The target was the plasmid stabilization system protein ParE, from Spirosoma.

Target sequence: MDYTIAWSDEAKENYRLIALYLLDAFGFSVADKFTDTINSKLRILETMPFIGRRLDNLTAVRKLPLQPYNIIYYAVIERQVIVLNILDSRKIVVS

Starting nanobody, numbered sequentially along the chain: DVQLVESGGGLVQPGGSLRLSCAASESPISNLHLAWYRQGPGEQRELVAVILKSGLLLYADSVKGRFTISRDNAKNMVYLLMSNLRPEDTAVYYCNRESSEPWGQGTQVTVSS

Predicted structure:
């Protein structure tokens, strides 16, 4: 039984911005590897959507790490995995 | 050793459309990163659109929503579909695997009334 992947507008934009940054700073191969890693994680979520840890302060939201520094934030609603954001953990201010 | 030749440029009115083609020879394009660049008069060459080996499409902000990069592996072709063209899109357009030498002759796009 498979889930479908949907993307919030914010997640799409941040994904694009990260990929463009990697392309400009480190070249095509690094940007491409980032993309392959995301696609691989999303394929896992299509069959095992509950493997990401719940956030303490937003329990409907789950996170799944992307080595080395990025995190996929997502929610599962009905038969959809909704990618809410992809963020660099070094740029997130935790208080 | 892939050889890339640009074509399909021309004179078009503002708001018009063009499709640029990039014919590849000597090697297949199916496992390459491919990109379109452009250089306006007196300007530096700038990235316009990318199709990564993984299939992700990336666009410069100035063309996002108006341009579409694609490829046809069977025909060994890369395309840039340009719509809603503006005078500032006037440039020589280049196709390349990455931002590496050598560059082709490019294809001129001129947007003018």
């Amino acid at each position: 039984m498979d889930y479908t992947i949907a993307w919030s507008d914010e997640a799409k934009e941040n994904y694009r911005l990260i990929a463009l940054y990697l392309l400009d700073a480190f070249g095509f191969s690094v940007a491409d590897k980032f993309t392959d890693t995301i696609n691989s994680k999303l394929r896992i979520l299509e069959t095992m959507p509950f493997i990401g840890r719940r956030l303490d302060n937003l329990t409907a939201v789950r996170k799944l790490p992307l080595q080395p520094y990025n995190i996929i934030y997502y929610a599962v609603i009905e038969r959809q995995v909704i990618v809410l954001n992809i963020l660099d953990s070094r740029k997130i201010v935790v208080s | 050793d892939v050889q890339l030749v640009e074509s399909g440029g021309g004179l078009v009115q503002p708001g018009g459309s063009l499709r640029l083609s990039c014919a590849a020879s000597e090697s297949p394009i199916s496992n390459l990163h491919l990109a379109w660049y452009r250089q306006g008069p007196g300007e530096q060459r700038e990235l316009v659109a990318v199709i990564l080996k993984s299939g992700l499409l990336l666009y410069a902000d100035s063309v996002k929503g108006r341009f579409t990069i694609s490829r046809d592996n069977a025909k060994n072709m890369v395309y840039l579909l340009m719509s809603n063209l503006r005078p500032e899109d006037t440039a020589v357009y280049y196709c390349n695997r990455e931002s590496s030498e050598p560059w082709g002759q490019g294809t001129q796009v001129t947007v003018s009334s």

Every structure and outcome here was predicted by computer, and none was measured.

## Mutant 1

We begin with p.Ile29Val and p.His33Asn in the binder's CDR1, and p.Glu98Gly in CDR3. Ile29 had no steady contact, His33 lay against target Phe28 and Asp32, and Glu98 also met Phe28. After these changes, the predicted affinity was lower than that of the parent, our best design so far. No reliable pose emerged, leaving the cause open.

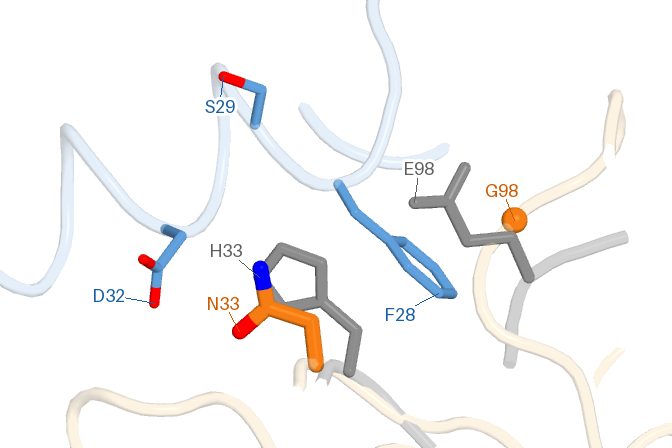
Changes p.His33Asn and p.Glu98Gly, with old side chains gray, new ones orange, and target Phe28, Ser29 and Asp32 blue. Throughout, dashed lines are the polar contacts of just the one model drawn; the text goes by what most predictions agree on, which may be fewer bonds.

## Mutant 2

Next came p.Ala35Ser in CDR1 and p.Glu98Leu. Ala35 grazed target Phe28, the ring on which Glu98 rested. Once these were introduced, the nanobody became a far weaker predicted binder. It could not be placed with confidence. The surroundings of Phe28 may be sensitive, but neither change was tested alone.

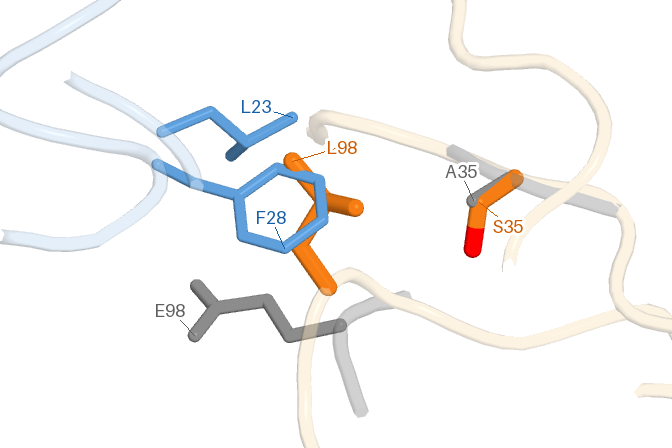
Changes p.Glu98Leu and p.Ala35Ser, laid onto the parent's pose near target Leu23 and Phe28.

## Mutant 3

This mutant combined p.His33Asn and p.Glu98Asp, both beside target Phe28, with p.Leu57Pro at a CDR2 position lacking steady contact. In the prediction, the combination appeared roughly neutral, so the parent stayed. Asn33 and Asp98 still met Phe28, Asn33 hydrogen-bonded to target Asp32, and binder Ser54 switched its hydrogen bonding from Asp32 to target Thr35. Gains and losses may have cancelled.

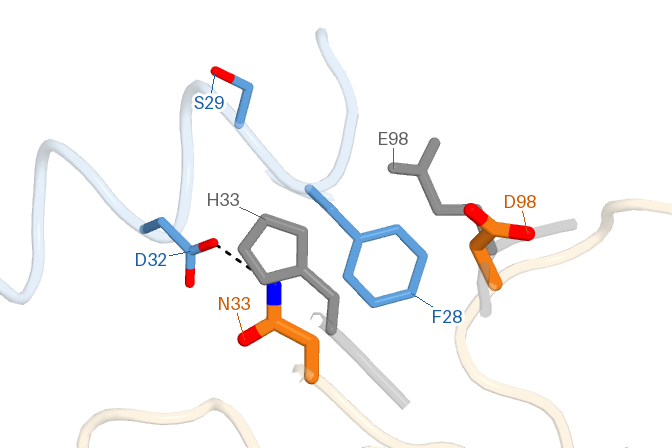
Changes p.His33Asn and p.Glu98Asp, with target Phe28, Ser29 and Asp32.

## Mutant 4

Now consider p.Leu58Pro in CDR2 with p.Glu98Phe. Leu58 lay across Arg16, Ala19 and Leu20 on a target helix, while Glu98 touched target Phe28. Under these changes, the computed affinity moved sharply downward, and no dependable pose remained. Proline lacks leucine's reach and restricts the backbone, which could have spoiled the fit, though the bulky Phe98 was also a suspect.

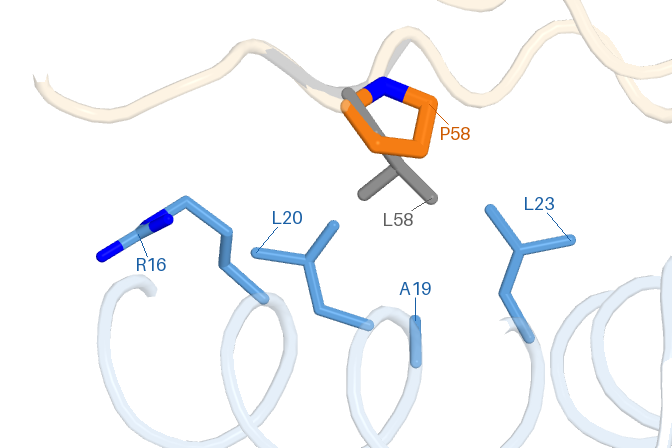
Change p.Leu58Pro, laid onto the parent's pose near target Arg16, Ala19, Leu20 and Leu23.

## Mutant 5

Here CDR2 received p.Val50Phe and p.Leu56Tyr, and CDR3 received p.Ser99Met. Val50 sat against target Phe28, Leu56 against target Tyr15, and Ser99 just brushed Phe28. The changes seemed to hurt predicted binding badly. The pose was uncertain, but all three side chains grew, so crowding was a plausible cause.

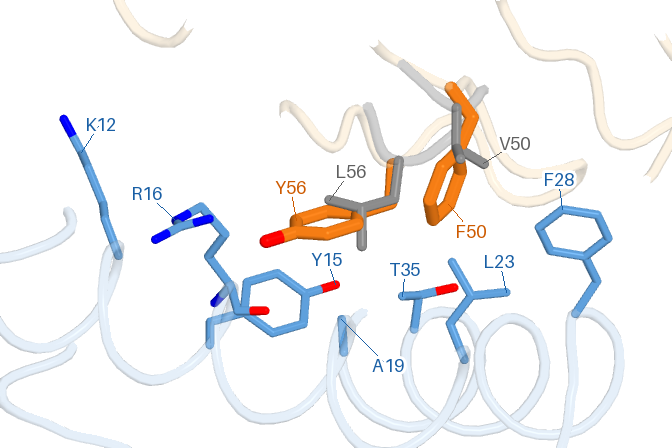
Changes p.Leu56Tyr and p.Val50Phe, with target Lys12, Tyr15, Arg16, Ala19, Leu23, Phe28 and Thr35.

## Mutant 6

Then p.His33Asn was tried alone, replacing the ring that touched target Phe28 and Asp32. After this change, the predicted affinity was higher, and the mutant became the parent.

Asn33 kept only the Phe28 contact. Nearby, binder Lys53 gained a salt bridge to Asp32, while Leu52 left that residue and Ser54 moved its hydrogen bonding to target Thr35. A smaller polar side chain probably let CDR2 settle more favorably.

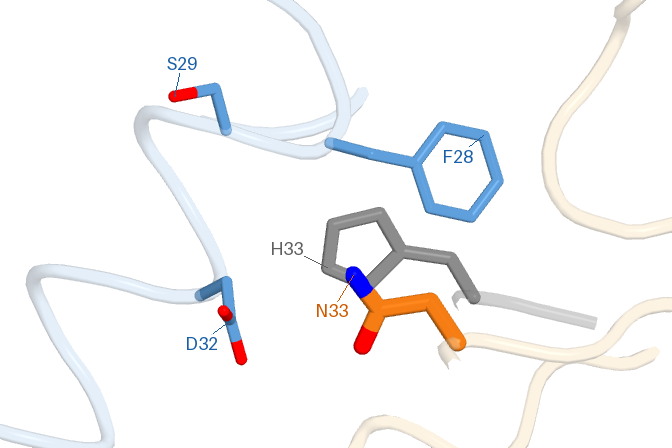
Change p.His33Asn, with target Phe28, Ser29 and Asp32.

## Mutant 7

Onto that parent went p.Lys53Arg and p.Ser99Gly. Lys53 paired with target Asp32, and Ser99 skimmed target Phe28. Once both were introduced, the nanobody became a tighter predicted binder, and both were carried forward.

Arg53 formed salt bridges with target Asp32 and Asp36, binder Asn33 hydrogen-bonded to Asp32, and Gly99 had no steady contact. Arginine's broad charged group can span acids one helical turn apart, a likely benefit, although the glycine may have contributed.

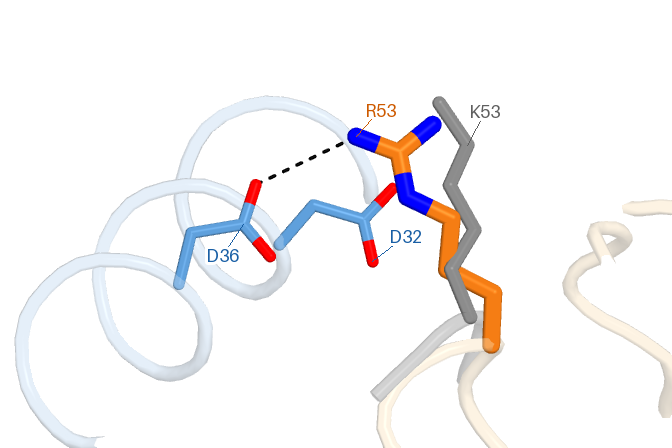
Change p.Lys53Arg, with target Asp32 and Asp36.

## Mutant 8

The changes p.Leu52His, p.Arg53Lys and p.Leu58Gln all fell in CDR2. On the target, Leu52 touched Phe28, Arg53 reached Asp32 and Asp36, and Leu58 covered Arg16, Ala19 and Leu20. As modelled, the set appeared to compromise binding severely. No trustworthy pose was found. Making two hydrophobic contact residues polar may have removed much of the reward for burying them.

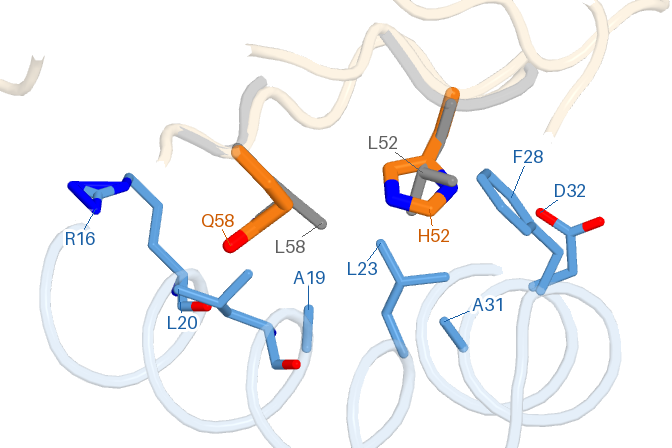
Changes p.Leu58Gln and p.Leu52His, laid onto the parent's pose near target Arg16, Ala19, Leu20, Leu23, Phe28, Ala31 and Asp32.

## Mutant 9

This time p.Leu57Pro and p.Glu98Asp came as a pair. Leu57 grazed target Arg16, and Glu98 rested on target Phe28, close to the like charge of Asp32. Under the pair, the predicted affinity moved downward. Pro57 and Asp98 touched the same partners, but binder Leu52 lost Phe28, which might account for the drop.

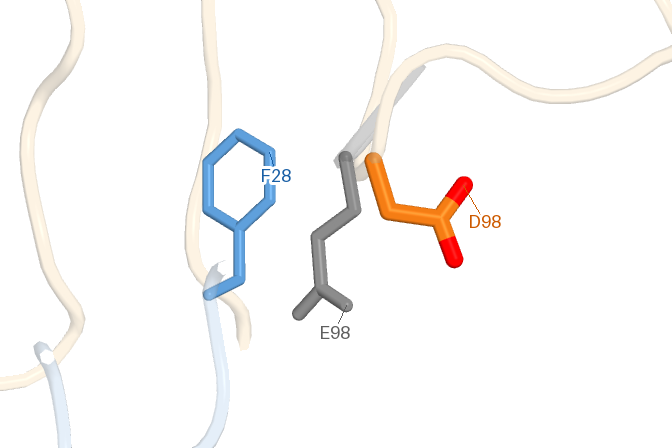
Change p.Glu98Asp, with target Phe28.

## Mutant 10

Next were p.Asn33Ile, p.Arg53Lys and p.Glu98Leu. Asn33 and Glu98 flanked target Phe28, Asn33 hydrogen-bonded to target Asp32, and Arg53 paired with Asp32 and Asp36. These changes seemed to do great harm to computed binding, and the complex had no convincing arrangement. Isoleucine cannot supply asparagine's side-chain hydrogen bond, one possible cost among several.

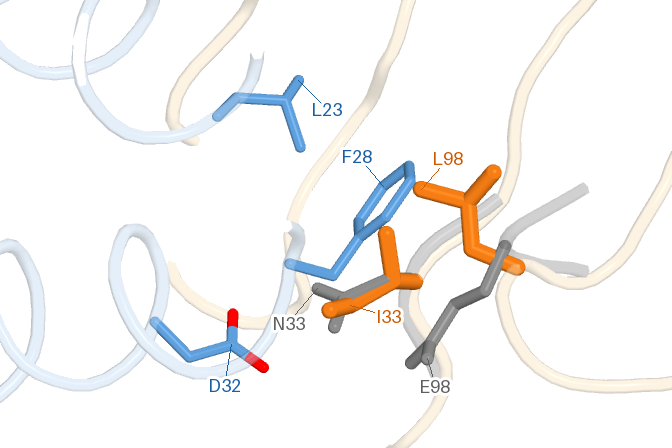
Changes p.Glu98Leu and p.Asn33Ile, laid onto the parent's pose near target Leu23, Phe28 and Asp32.

## Mutant 11

With p.Asn33Val and p.Glu98Ser, the same neighbors of target Phe28 changed again. Afterward, the predicted affinity was lower. Both new residues touched Phe28, but Val33 lay against target Asp32 without a hydrogen bond, and binder Leu52 shifted from Phe28 to Asp32. Nonpolar groups were probably poor company for that carboxylate.

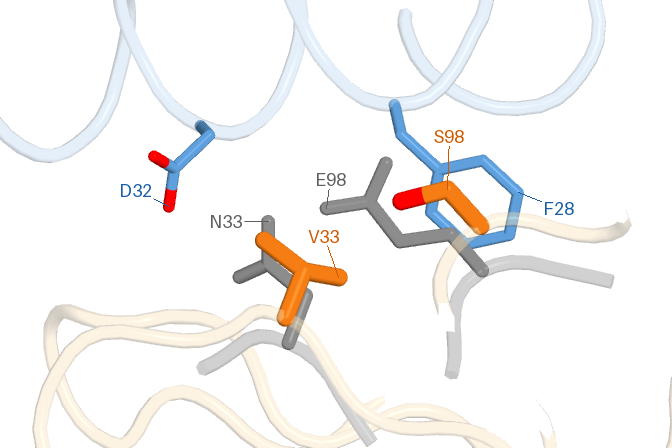
Changes p.Asn33Val and p.Glu98Ser, with target Phe28 and Asp32.

## Mutant 12

Here p.Arg53Lys joined p.Leu57Pro and p.Glu98Asp. On the target, Arg53 bridged Asp32 and Asp36, Leu57 brushed Arg16, and Glu98 met Phe28. Once these were in, the nanobody became a weaker predicted binder. Lys53 touched Asp32 but formed no salt bridge. That may have mattered, although the other two changes had already been unfavorable without it.

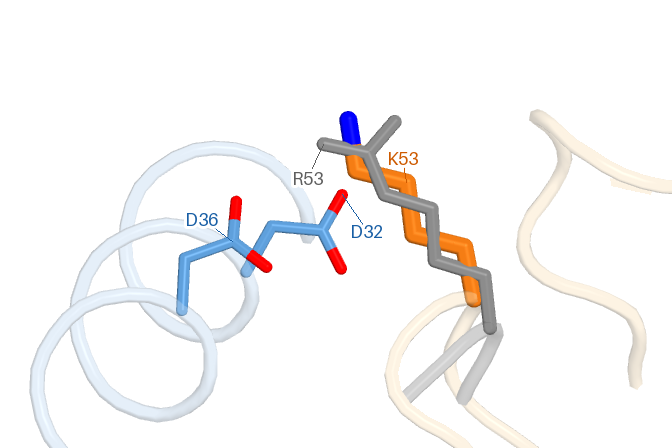
Change p.Arg53Lys, with target Asp32 and Asp36.

## Mutant 13

CDR2 then took p.Arg53Gln, p.Leu57Tyr and p.Leu58Glu. Arg53 paired with the target's aspartates, Leu57 skimmed target Arg16, and Leu58 covered Arg16, Ala19 and Leu20. In the computation, this appeared to compromise binding heavily, leaving no credible pose. Glutamine cannot form salt bridges, and glutamate would bring charge to a largely hydrophobic patch, so either could have been costly.

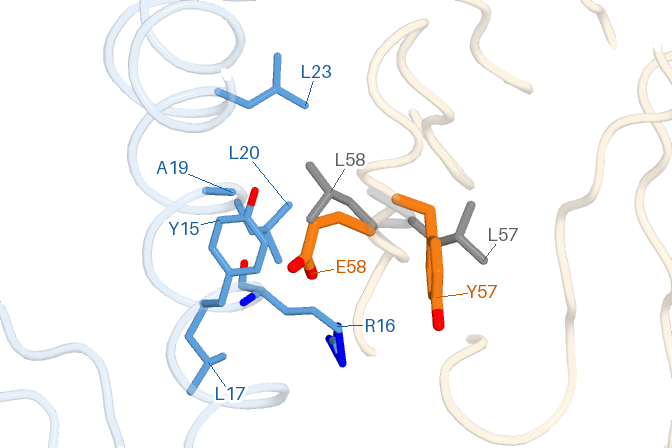
Changes p.Leu58Glu and p.Leu57Tyr, laid onto the parent's pose near target Tyr15, Arg16, Leu17, Ala19, Leu20 and Leu23.

## Mutant 14

Now p.Asn33Val came with p.Glu98Gly. Both old residues touched target Phe28, and Asn33 hydrogen-bonded to target Asp32. Under these changes, the modelled affinity moved far downward.

Val33 lost the hydrogen bond, Gly98 hardly reached Phe28, and binder Leu52 left that ring. Notice that mutant 11 differed only in having serine at 98, and suffered less. This suggests that a side chain there helps, by covering Phe28 or steadying the loop.

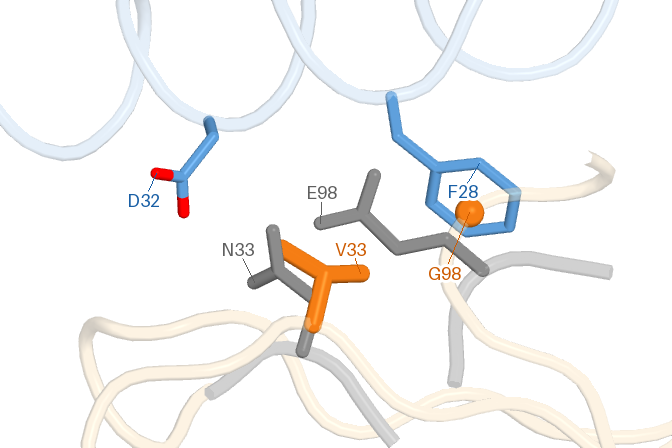
Changes p.Asn33Val and p.Glu98Gly, with target Phe28 and Asp32.

## Mutant 15

This mutant carried p.Asn33Asp, with p.Leu52Phe and p.Tyr59His in CDR2. On the target, Asn33 met Phe28 and Asp32, Leu52 touched Phe28, and Tyr59 grazed Leu20. The changes seemed to help predicted binding, giving us a new parent.

Phe52 lay across target Ala31, Asp32 and Thr35, and His59 made a backbone hydrogen bond to target Arg16. Binder Ser54 gained packing against target Thr35 and Asn39, and Leu56 reached target Ile38, while Val50 lost target Leu23. Broader contact along the helix perhaps outweighed placing Asp33 against the like-charged target Asp32, but no change was isolated.

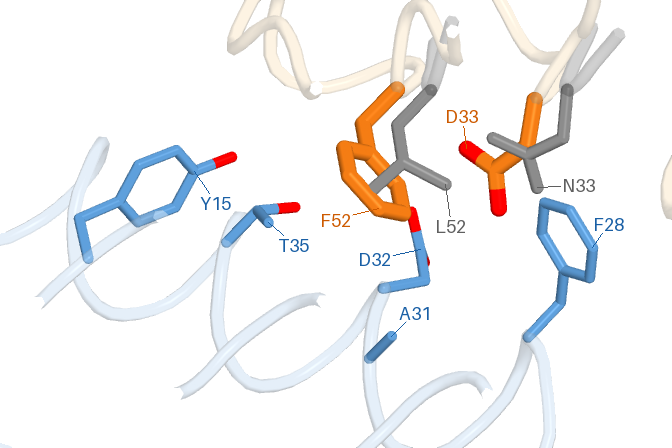
Changes p.Leu52Phe and p.Asn33Asp, with target Tyr15, Phe28, Ala31, Asp32 and Thr35.

## Mutant 16

Next, p.Leu34Ile in CDR1 accompanied p.Leu57Pro and p.Glu98Asp. Leu34 had no steady contact, Leu57 now made a backbone hydrogen bond to target Tyr15, and Glu98 touched target Phe28. After these changes, the predicted affinity was higher, and all three were kept.

The contacts stayed the same and did not explain the gain. Since Pro57 with Asp98 had been unfavorable in mutant 9, either Ile34 or the altered parent presumably made the difference.

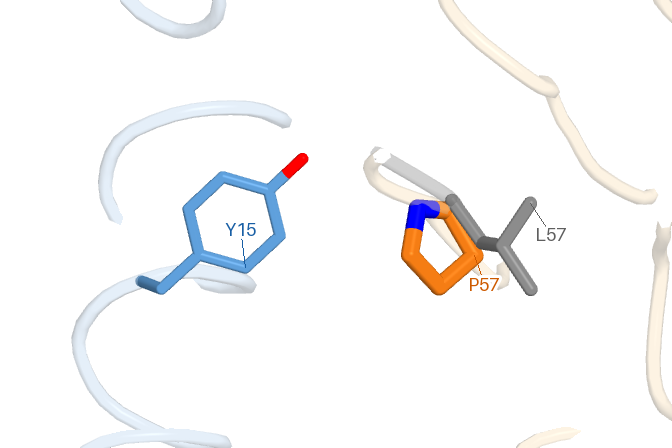
Change p.Leu57Pro, with target Tyr15.

## Mutant 17

The changes p.Phe52Leu and p.His59Tyr restored two starting residues. Phe52 covered target Ala31, Asp32 and Thr35, and His59 had its backbone bond to target Arg16. Once reverted, the nanobody became a far weaker predicted binder.

Leu52 and Tyr59 only brushed the target, and binder Ser54 lost its packing on target Thr35 and Asn39. Binder Arg53 regained target Asp36, and Val50 regained target Leu23, evidently without compensating. Phe52, His59 or both therefore seemed important.

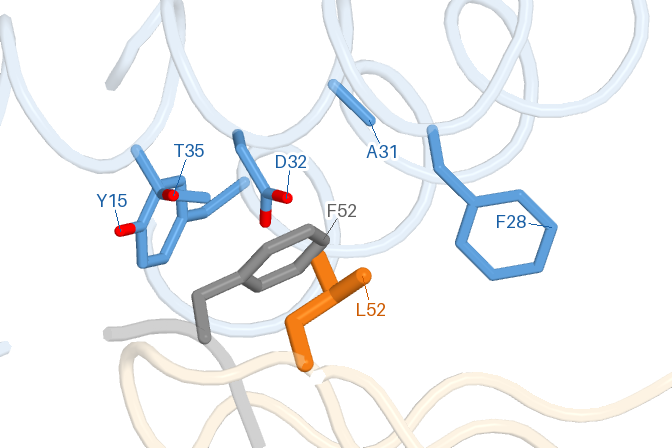
Change p.Phe52Leu, with target Tyr15, Phe28, Ala31, Asp32 and Thr35.

## Mutant 18

Here the changes were p.Phe52His, p.Arg53Lys and p.Leu56Pro. On the target, Phe52 covered Ala31, Asp32 and Thr35, Arg53 paired with Asp32, and Leu56 nestled against Tyr15, Thr35 and Ile38. In the prediction, they appeared to compromise binding greatly, and no reliable pose emerged. A smaller, more polar ring and a proline may have undone CDR2's hydrophobic packing.

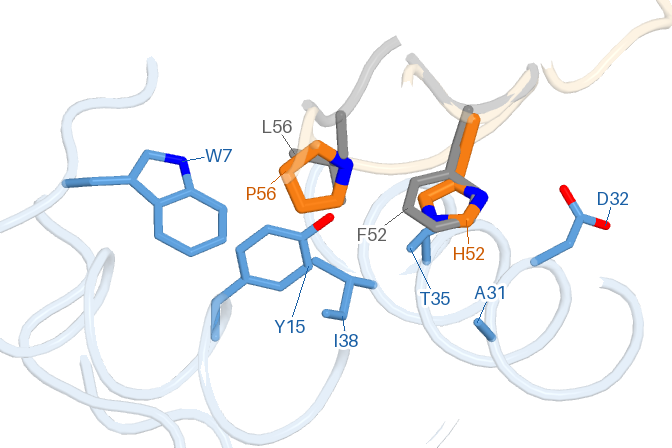
Changes p.Phe52His and p.Leu56Pro, laid onto the parent's pose near target Trp7, Tyr15, Ala31, Asp32, Thr35 and Ile38.

## What the predictions favored

The best design was mutant 16, with a confidently modelled interface and far better predicted binding than the start. It carried p.His33Asp, p.Leu34Ile, p.Leu52Phe, p.Lys53Arg, p.Leu57Pro, p.Tyr59His, p.Glu98Asp and p.Ser99Gly.

Final sequence: DVQLVESGGGLVQPGGSLRLSCAASESPISNLDIAWYRQGPGEQRELVAVIFRSGLPLHADSVKGRFTISRDNAKNMVYLLMSNLRPEDTAVYYCNRDGSEPWGQGTQVTVSS

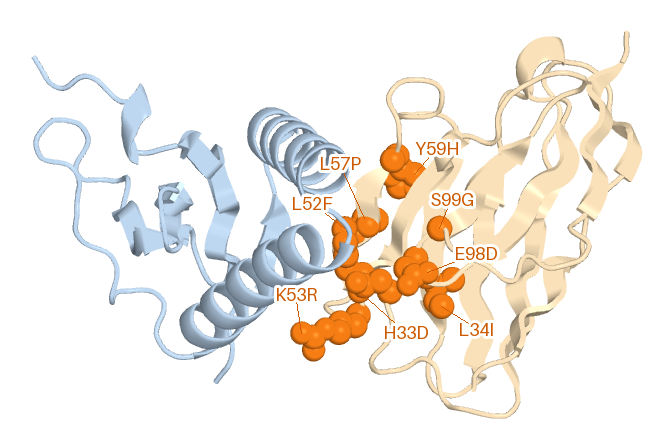
The final complex, with the target pale blue, the binder pale orange, and side chains that differ from the start as orange spheres.

The predictions favored an interface carried by CDR2: aromatic Phe52 over target Ala31, Asp32 and Thr35, positive Arg53 beside Asp32, and small, polar Ser54 at Thr35. They favored hydrophobic leucines at binder 56, against target Tyr15 and Ile38, and at 58, against target Arg16, Ala19 and Leu20. Binder positions 57 and 59 added backbone hydrogen bonds. Framework Asp61 and Lys64 paired with target Arg16 and Glu13, respectively, but were never varied.

Around target Phe28, the favored binder had compact Ala35 and Val50, an acidic side chain at 98, and a small polar residue nearby at 33. The things to avoid were hydrophobic residues at 33, glycine or large hydrophobics at 98, histidine at 52, and replacing the leucines at 56 and 58. Most of those warnings came from combined changes, so each remains an inference.